The site on this bacterial TrmH family RNA methyltransferase poses a mixed chemical problem. Aromatic and aliphatic side chains lie beside exposed backbone groups and charges of both signs, so a binder must cover nonpolar surface while satisfying its polar neighbours. The binder here is a nanobody, numbered sequentially along its chain rather than by an antibody scheme. All structures and effects below come from a structural model and, however plausible, remain untested by experiment.

Target sequence: MREERRKKIEEIYKKRDKNIIVVLEDIKDKHNAGATLRSCDALGILYVYFIFNKLETTYLPAELISSSVGSSKWLEYKIFDAKNFSNPTIACIEELKQNNFKIISSVIDENAIKLPDFKWPEKSALFLGNEAYGLSEEVLKLADYKLYIPMYGMVQSLNVAVAAGIFLYDYVAKKRFFNH

Starting nanobody: QVQLVESGGGSVQAGGSLRLSCAASGNVRSIAMVGWFRQAPGKEREGVAALNKQLGKTYYADSVKGRFTVSLDNAKNTVYLQMNSLKPEDTALYYCAARRLFSLRGWGIPELYDYWGQGTQVTVSA

Computed backbone of the complex, before any changes:
């Protein structure tokens, strides 16, 4: 392994935040996944889990991750798919809870916690759901917190990758500039 | 929580073949990637080959491409390194390592691996 590559990796891992995991549940659009991964890399949020609940989507992780641009190649991944698990979402949540992560769902629901008012738990797993139908019932039932981005214009939802960027920057701002 | 045991090392003459085995036990379903590393006297530990169990992809150092093959036997929880056309410069202590996560670029970086075997010696005489 070349010395310059080793130095770059050491710099990335010195800055990595092990207390935040981004979980992509049934996100199938490679552009949305790719944009989210790029935001993760840029913000130093290096741990990304994929959930694929349907057998017909088990090949997508290889295409999404292998075709990702540049910097996303250093993110740390884990895949929960229907090939290996009877309920991939439950398997993912169980592992996260065993490691003391709080399950945080991103929702479109005014009864949820407004993002500006949210205090991120010590260990946070942020779930982002499918563009068409959002997060599964399992995530919504088992979530410790439900968050939404307040909207004051005509639209009622944001593209999932745009929403991811907003949630993740809120995490970074609160954790790095005002807390720990 | 995962234990790795290498076997299959030994001495061969240049041009010969060996197959190393890495048997995994414990929480083997938590493993996303298995790598083979080697360390020759006076040198740093270097990545030789790796298998990503979740993507089904393999990786090789340039020095071993076309000569070494990594494979998996899921039923036995065992990863193999088939080493053909061996050269004296392949002489090293070979290690099996495993990690719970994977990255596309970090397959050959020892610091990213969570579990390590004890090593098995491979000696290739001229």

The first variant is R105K/L112R, in CDR3. Binder Arg105 lies against target Lys73 and Trp74, close to the like charges of Arg5 and Lys73, while binder Leu112 rests on target Tyr13. With these edits, the binder is predicted to grip the target better, and the variant becomes the incumbent, the design to beat. Lys105 keeps a backbone hydrogen bond to target Lys73 without the close like charges, and Arg112 adds a salt bridge to target Glu10. Either electrostatic change could explain the gain.

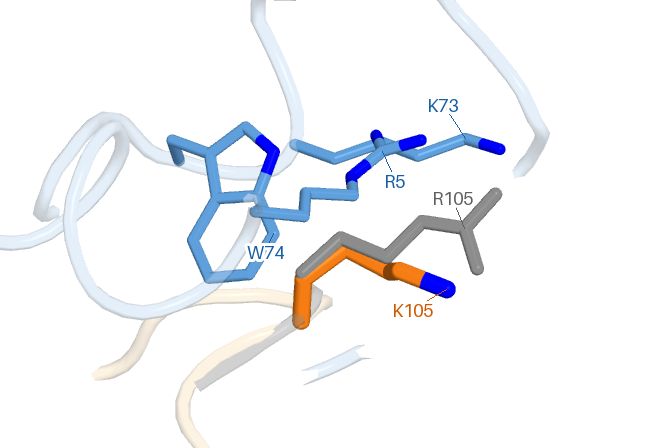
R105K beside target Arg5, Lys73 and Trp74, with the old side chain gray, the new one orange and target residues blue. In every panel, a dashed line is a polar contact in that particular model; only those that persist from model to model count as bonds in the text.

S103L replaces a serine that only grazes target residues Lys73 to Glu76. Following this edit, the modelled complex is about equally stable, and the incumbent stays. Leu103 meets target Glu76, but binder Leu104 loses its backbone bond to target Lys73, so gain and loss may cancel.

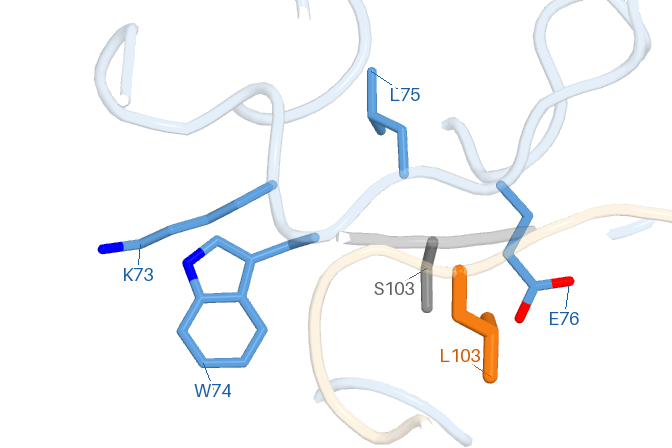
S103L beside target Lys73, Trp74, Leu75 and Glu76.

F102I removes a ring that touches target Ile65, Tyr77 and Ile79, from a residue whose backbone pairs with Tyr77. On this prediction, the edit would make binding much weaker, and it is dropped. Ile102 keeps the pairing but loses Ile65, and binder Leu104 loses its backbone bond. The shorter, branched side chain probably cannot span this nonpolar patch.

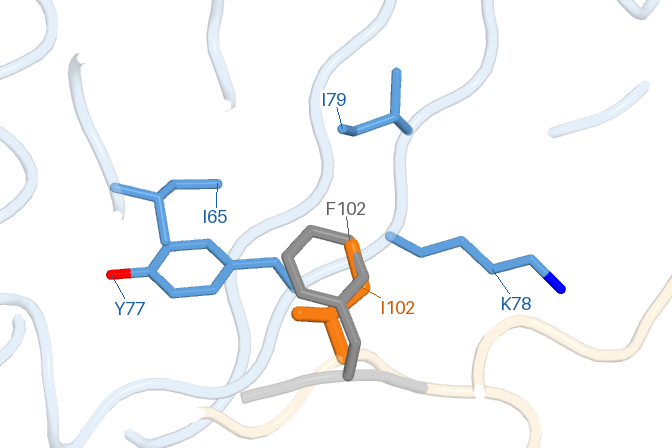
F102I beside target Ile65, Tyr77, Lys78 and Ile79.

L101Y/K105G/I109L alters three CDR3 positions. Leu101 lies across target Tyr47, Tyr49 and Glu76 to Lys78, Lys105 against target Lys73 and Trp74, and Ile109 loosely near target Glu10 and Trp74. With these edits, the binder is expected to grip better, and all three enter the incumbent. Tyr101 covers the same surface and adds a hydrogen bond to target Tyr49. Gly105 keeps the backbone bond without a side chain, and Leu109 remains peripheral. The added bond and the removal of positive charge near Lys73 are both plausible contributors.

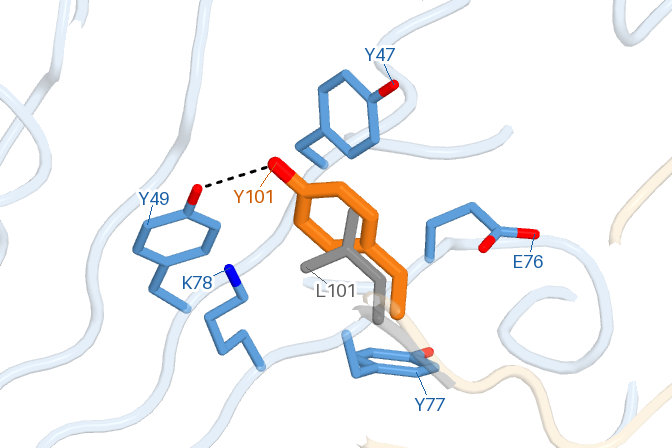
L101Y beside target Tyr47, Tyr49, Glu76, Tyr77 and Lys78.

F102N/E111Y/R112N replaces the ring at 102 along with Glu111, which forms a salt bridge with target Arg6, and Arg112, which now bridges to target Glu10 and Glu76. Following these edits, the modelled complex is far less stable, and the variant is discarded. Asn102 loses target Ile65 and Ile79, while Tyr111 and Asn112 lie against target Tyr13 without those salt bridges. Lost nonpolar cover and lost charge pairing may both matter.

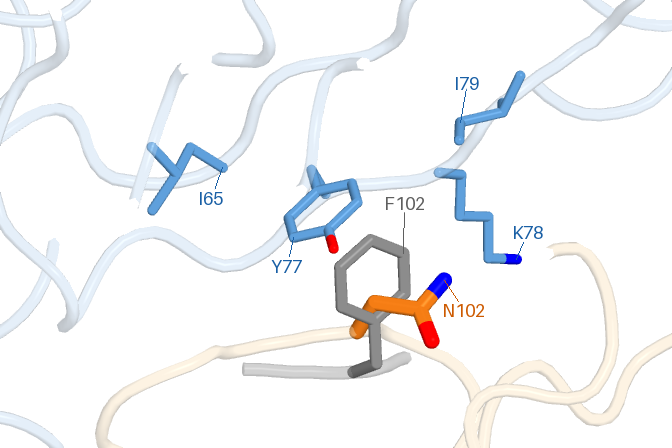
F102N beside target Ile65, Tyr77, Lys78 and Ile79.

L55F/S103L changes CDR2 Leu55, which rests on target Pro61 and Ala62, and the lightly engaged Ser103. On this prediction, binding would be much weaker, so neither edit is kept. Phe55 shifts to target Ile79, Leu103 meets target Glu76, and binder Leu104 loses its backbone bond. Since S103L alone was neutral in an earlier incumbent, a poor fit of the bulky ring is the likelier cause.

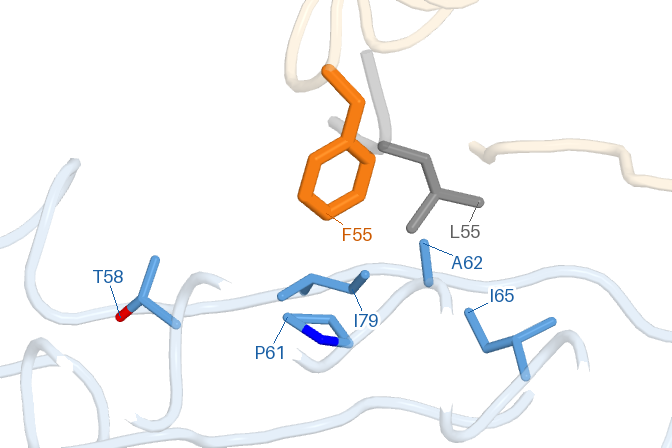
L55F beside target Pro61, Ala62, Ile65 and Ile79.

S103D/G106S/L109Y changes three residues that only skim the target, near Glu76, Trp74 and Arg6 respectively. With these edits, the binder is predicted to grip worse, and the incumbent stands. Asp103 reaches target Trp74 and Tyr109 reaches target Arg6, while Ser106 stays marginal. However, Asp103 sits near the like charge of target Glu76, and binder Gly105 loses its backbone bond, which may outweigh the added contact.

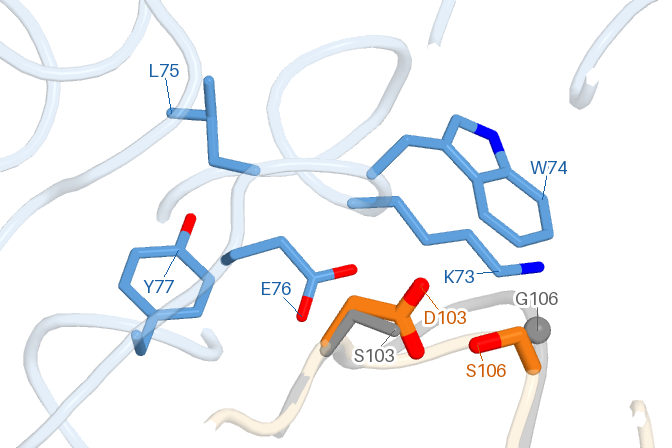
S103D and G106S beside target Lys73, Trp74 and Glu76.

F102I is next applied to the present incumbent, where the ring still spans target Ile65, Tyr77 and Ile79. Following the edit, the computed complex is less stable, and Phe102 is retained. Contact with Ile65 and the backbone bond of binder Leu104 disappear again, supporting the inference that the ring's reach matters.

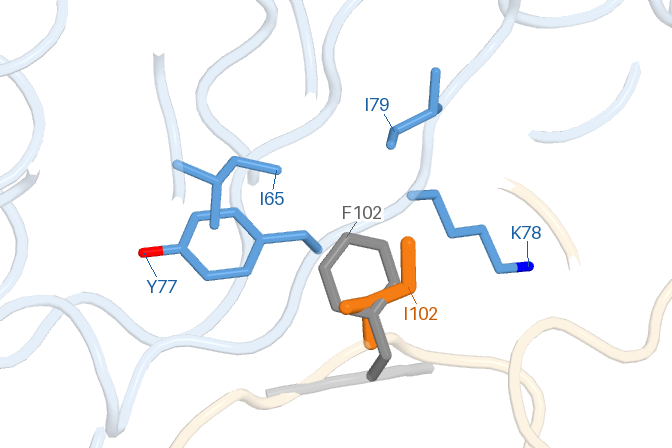
F102I beside target Ile65, Tyr77 and Ile79.

L104V/G106K shortens a leucine that touches target Ile65 and hydrogen-bonds to the Lys73 backbone, and replaces a glycine at the fringe of target Trp74. On this prediction, binding would be weaker, and the pair is rejected. Val104 only brushes the surface, Lys106 finds no lasting partner, and neither 104 nor 105 stays bonded to Lys73. Either valine's branching or the loss of a flexible glycine could disturb the loop.

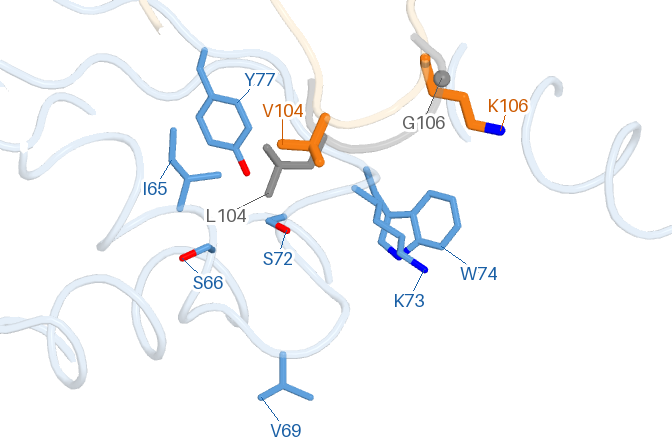
L104V and G106K beside target Ile65, Lys73, Trp74 and Tyr77.

Q54M/F102T replaces Phe102 on its nonpolar patch and CDR2 Gln54, which hydrogen-bonds to the backbone of target Ile79. With these edits, the binder is expected to grip far worse, and both are discarded. Met54 touches Ile79 but loses the bond, and Thr102 retains only target Tyr77. This fits a need for a large nonpolar group at 102, although the edits are not separated.

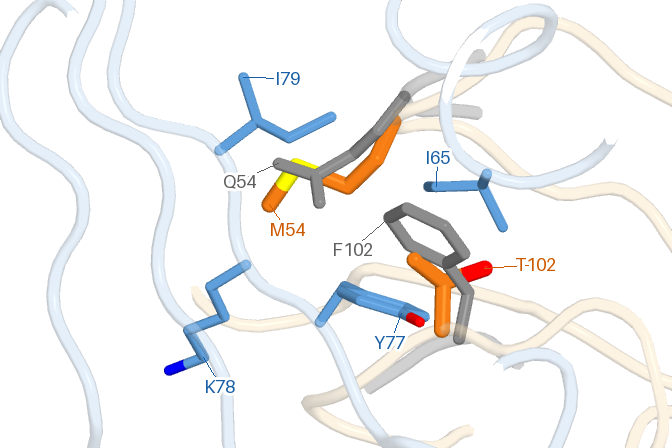
Q54M and F102T beside target Ile65, Tyr77 and Ile79.

Y101W enlarges the ring that lies over target Tyr47, Tyr49 and Glu76 to Lys78. Following this edit, the modelled complex is about as stable as before, so Tyr101 stays. Tryptophan reproduces these contacts, including the hydrogen bond to Tyr49, and its extra bulk apparently adds little.

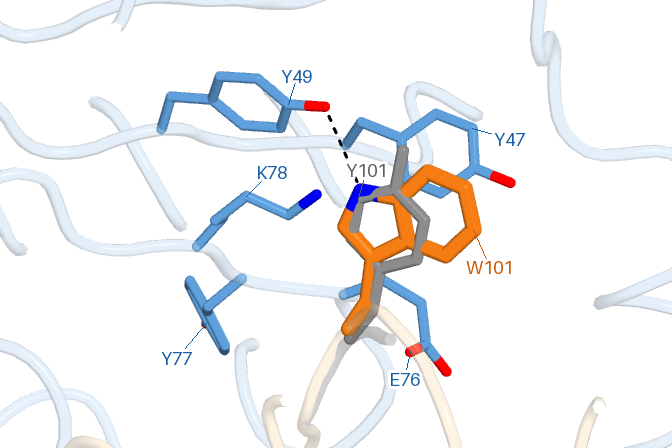
Y101W beside target Tyr47, Tyr49 and Tyr77.

Y101T puts a small polar residue on that same surface. On this prediction, binding would be essentially no different, and the incumbent is unchanged. Thr101 keeps target Tyr47 and Tyr77 and hydrogen-bonds to target Glu76, while the backbones of binder Ser30 and Arg100 bond to target Lys78. These polar contacts may compensate for the missing ring.

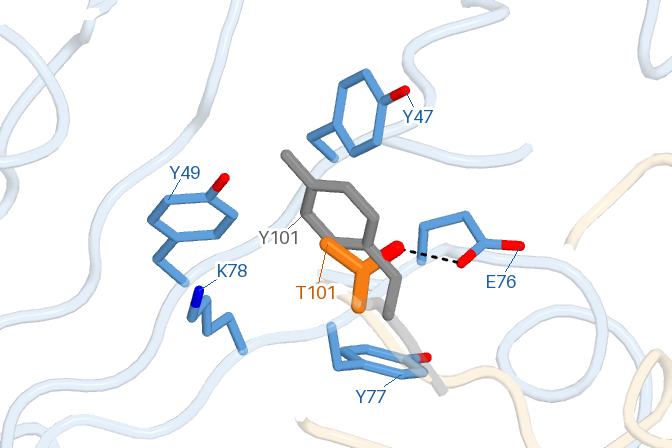
Y101T beside target Tyr47, Glu76, Tyr77 and Lys78.

L55M/G105D changes the leucine on target Pro61 and Ala62 and the glycine bonded to the target Lys73 backbone. With these edits, the binder is predicted to grip worse, and neither is adopted. Met55 keeps only Ala62. Asp105 forms no salt bridge with Lys73, and the backbone bonds from 104 and 105 vanish, suggesting a displaced loop.

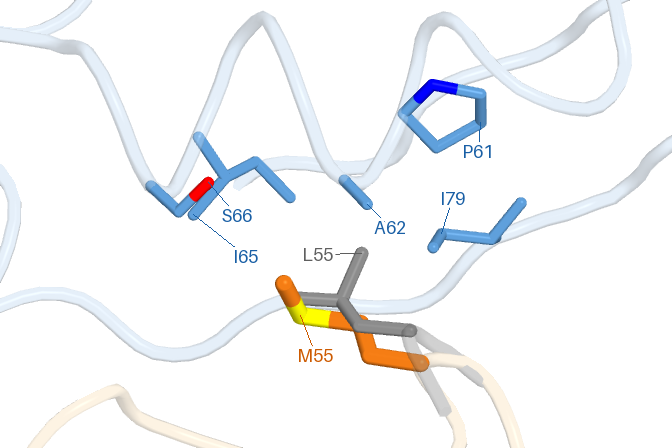
L55M beside target Pro61, Ala62 and Ile79.

R99K exchanges the CDR3 residue that forms a salt bridge with target Glu76. Following this edit, the computed complex is more stable, and the variant becomes the incumbent. Lys99 keeps the bridge, while binder Ser103 gains a hydrogen bond to Glu76, Arg112 bonds to the target Trp74 backbone, and Leu109 settles against target Glu10. The smaller charged group may let its neighbours seat more closely.

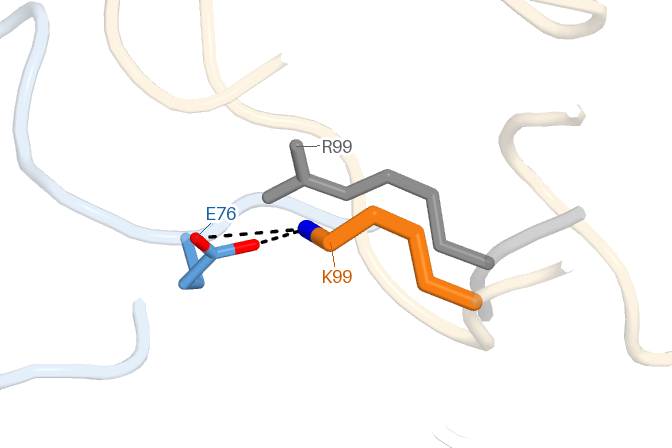
R99K beside target Glu76.

L55N/Y101K replaces the leucine on target Pro61 and Ala62 and the tyrosine bonded to target Tyr49. On this prediction, binding would be much weaker, and the variant is set aside. Asn55 scarcely reaches Ala62, and Lys101 loses both that bond and contact with target Lys78. Since threonine is tolerated at 101, lysine's charge or the lost nonpolar contact at 55 is a likelier cause than the missing ring.

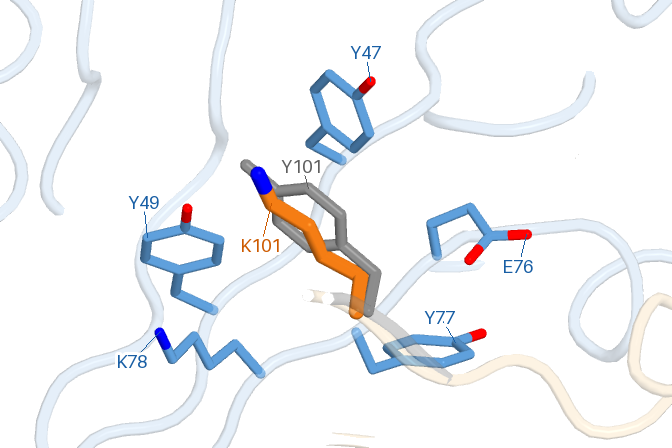
Y101K beside target Tyr47, Tyr49, Glu76 and Lys78.

R29N/L55M changes CDR1 Arg29, now only loosely near target Asn84 and Phe85, together with Leu55 on target Pro61 and Ala62. With these edits, the binder is expected to grip about the same, and the incumbent remains. Asn29 makes no persistent contact, and Met55 trades Pro61 for target Ile79. This tolerance of methionine points tentatively to G105D as the problem in the earlier pair.

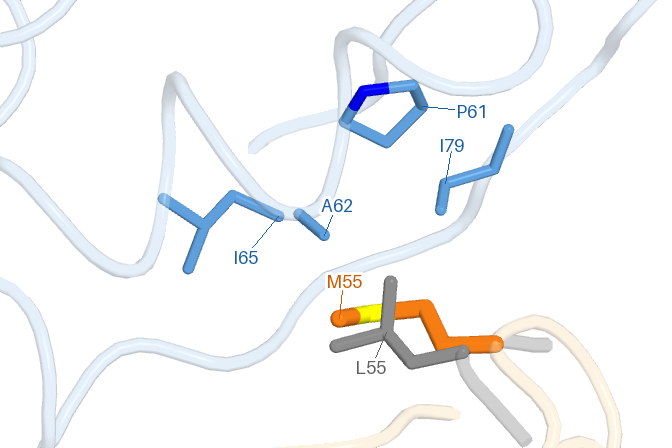
L55M beside target Pro61, Ala62 and Ile79.

The best design carries R99K/L101Y/R105G/I109L/L112R. It is predicted to bind far better than the starting nanobody, with a confidently modelled interface.

Final nanobody: QVQLVESGGGSVQAGGSLRLSCAASGNVRSIAMVGWFRQAPGKEREGVAALNKQLGKTYYADSVKGRFTVSLDNAKNTVYLQMNSLKPEDTALYYCAAKRYFSLGGWGLPERYDYWGQGTQVTVSA

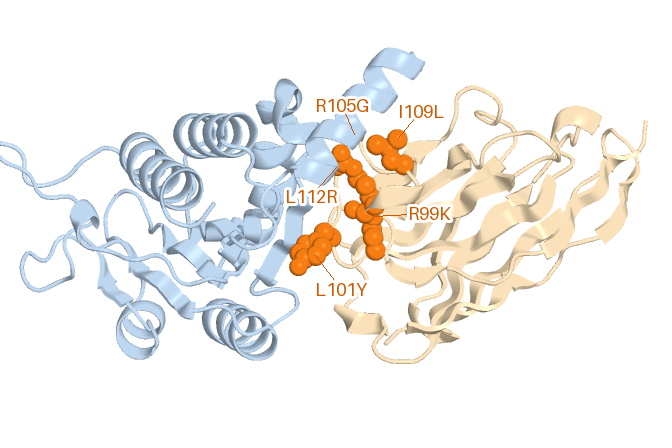
The final complex, with the target pale blue, the binder pale orange and side chains that differ from the start as orange spheres.

For this target, the predictions favor a CDR3 that pairs its backbone with target Tyr77 and Lys73. Phenylalanine at binder position 102 has the clearest support, spanning target Ile65, Tyr77 and Ile79, with leucine beside it at 104 and glycine at 105. Position 101 accepts tyrosine, tryptophan or threonine, each supplying a hydrogen bond. Lys99 and Arg112 complement target Glu76 and Glu10, and binder Glu111 pairs with target Arg6. In CDR2, the predictions favor glutamine at 54 and a flexible nonpolar residue, leucine or methionine, at 55. They argue against smaller or polar residues at 102. Less firmly, because these edits came in combinations, they disfavor aspartate at 103 or 105, valine at 104, lysine at 101, and phenylalanine or asparagine at 55.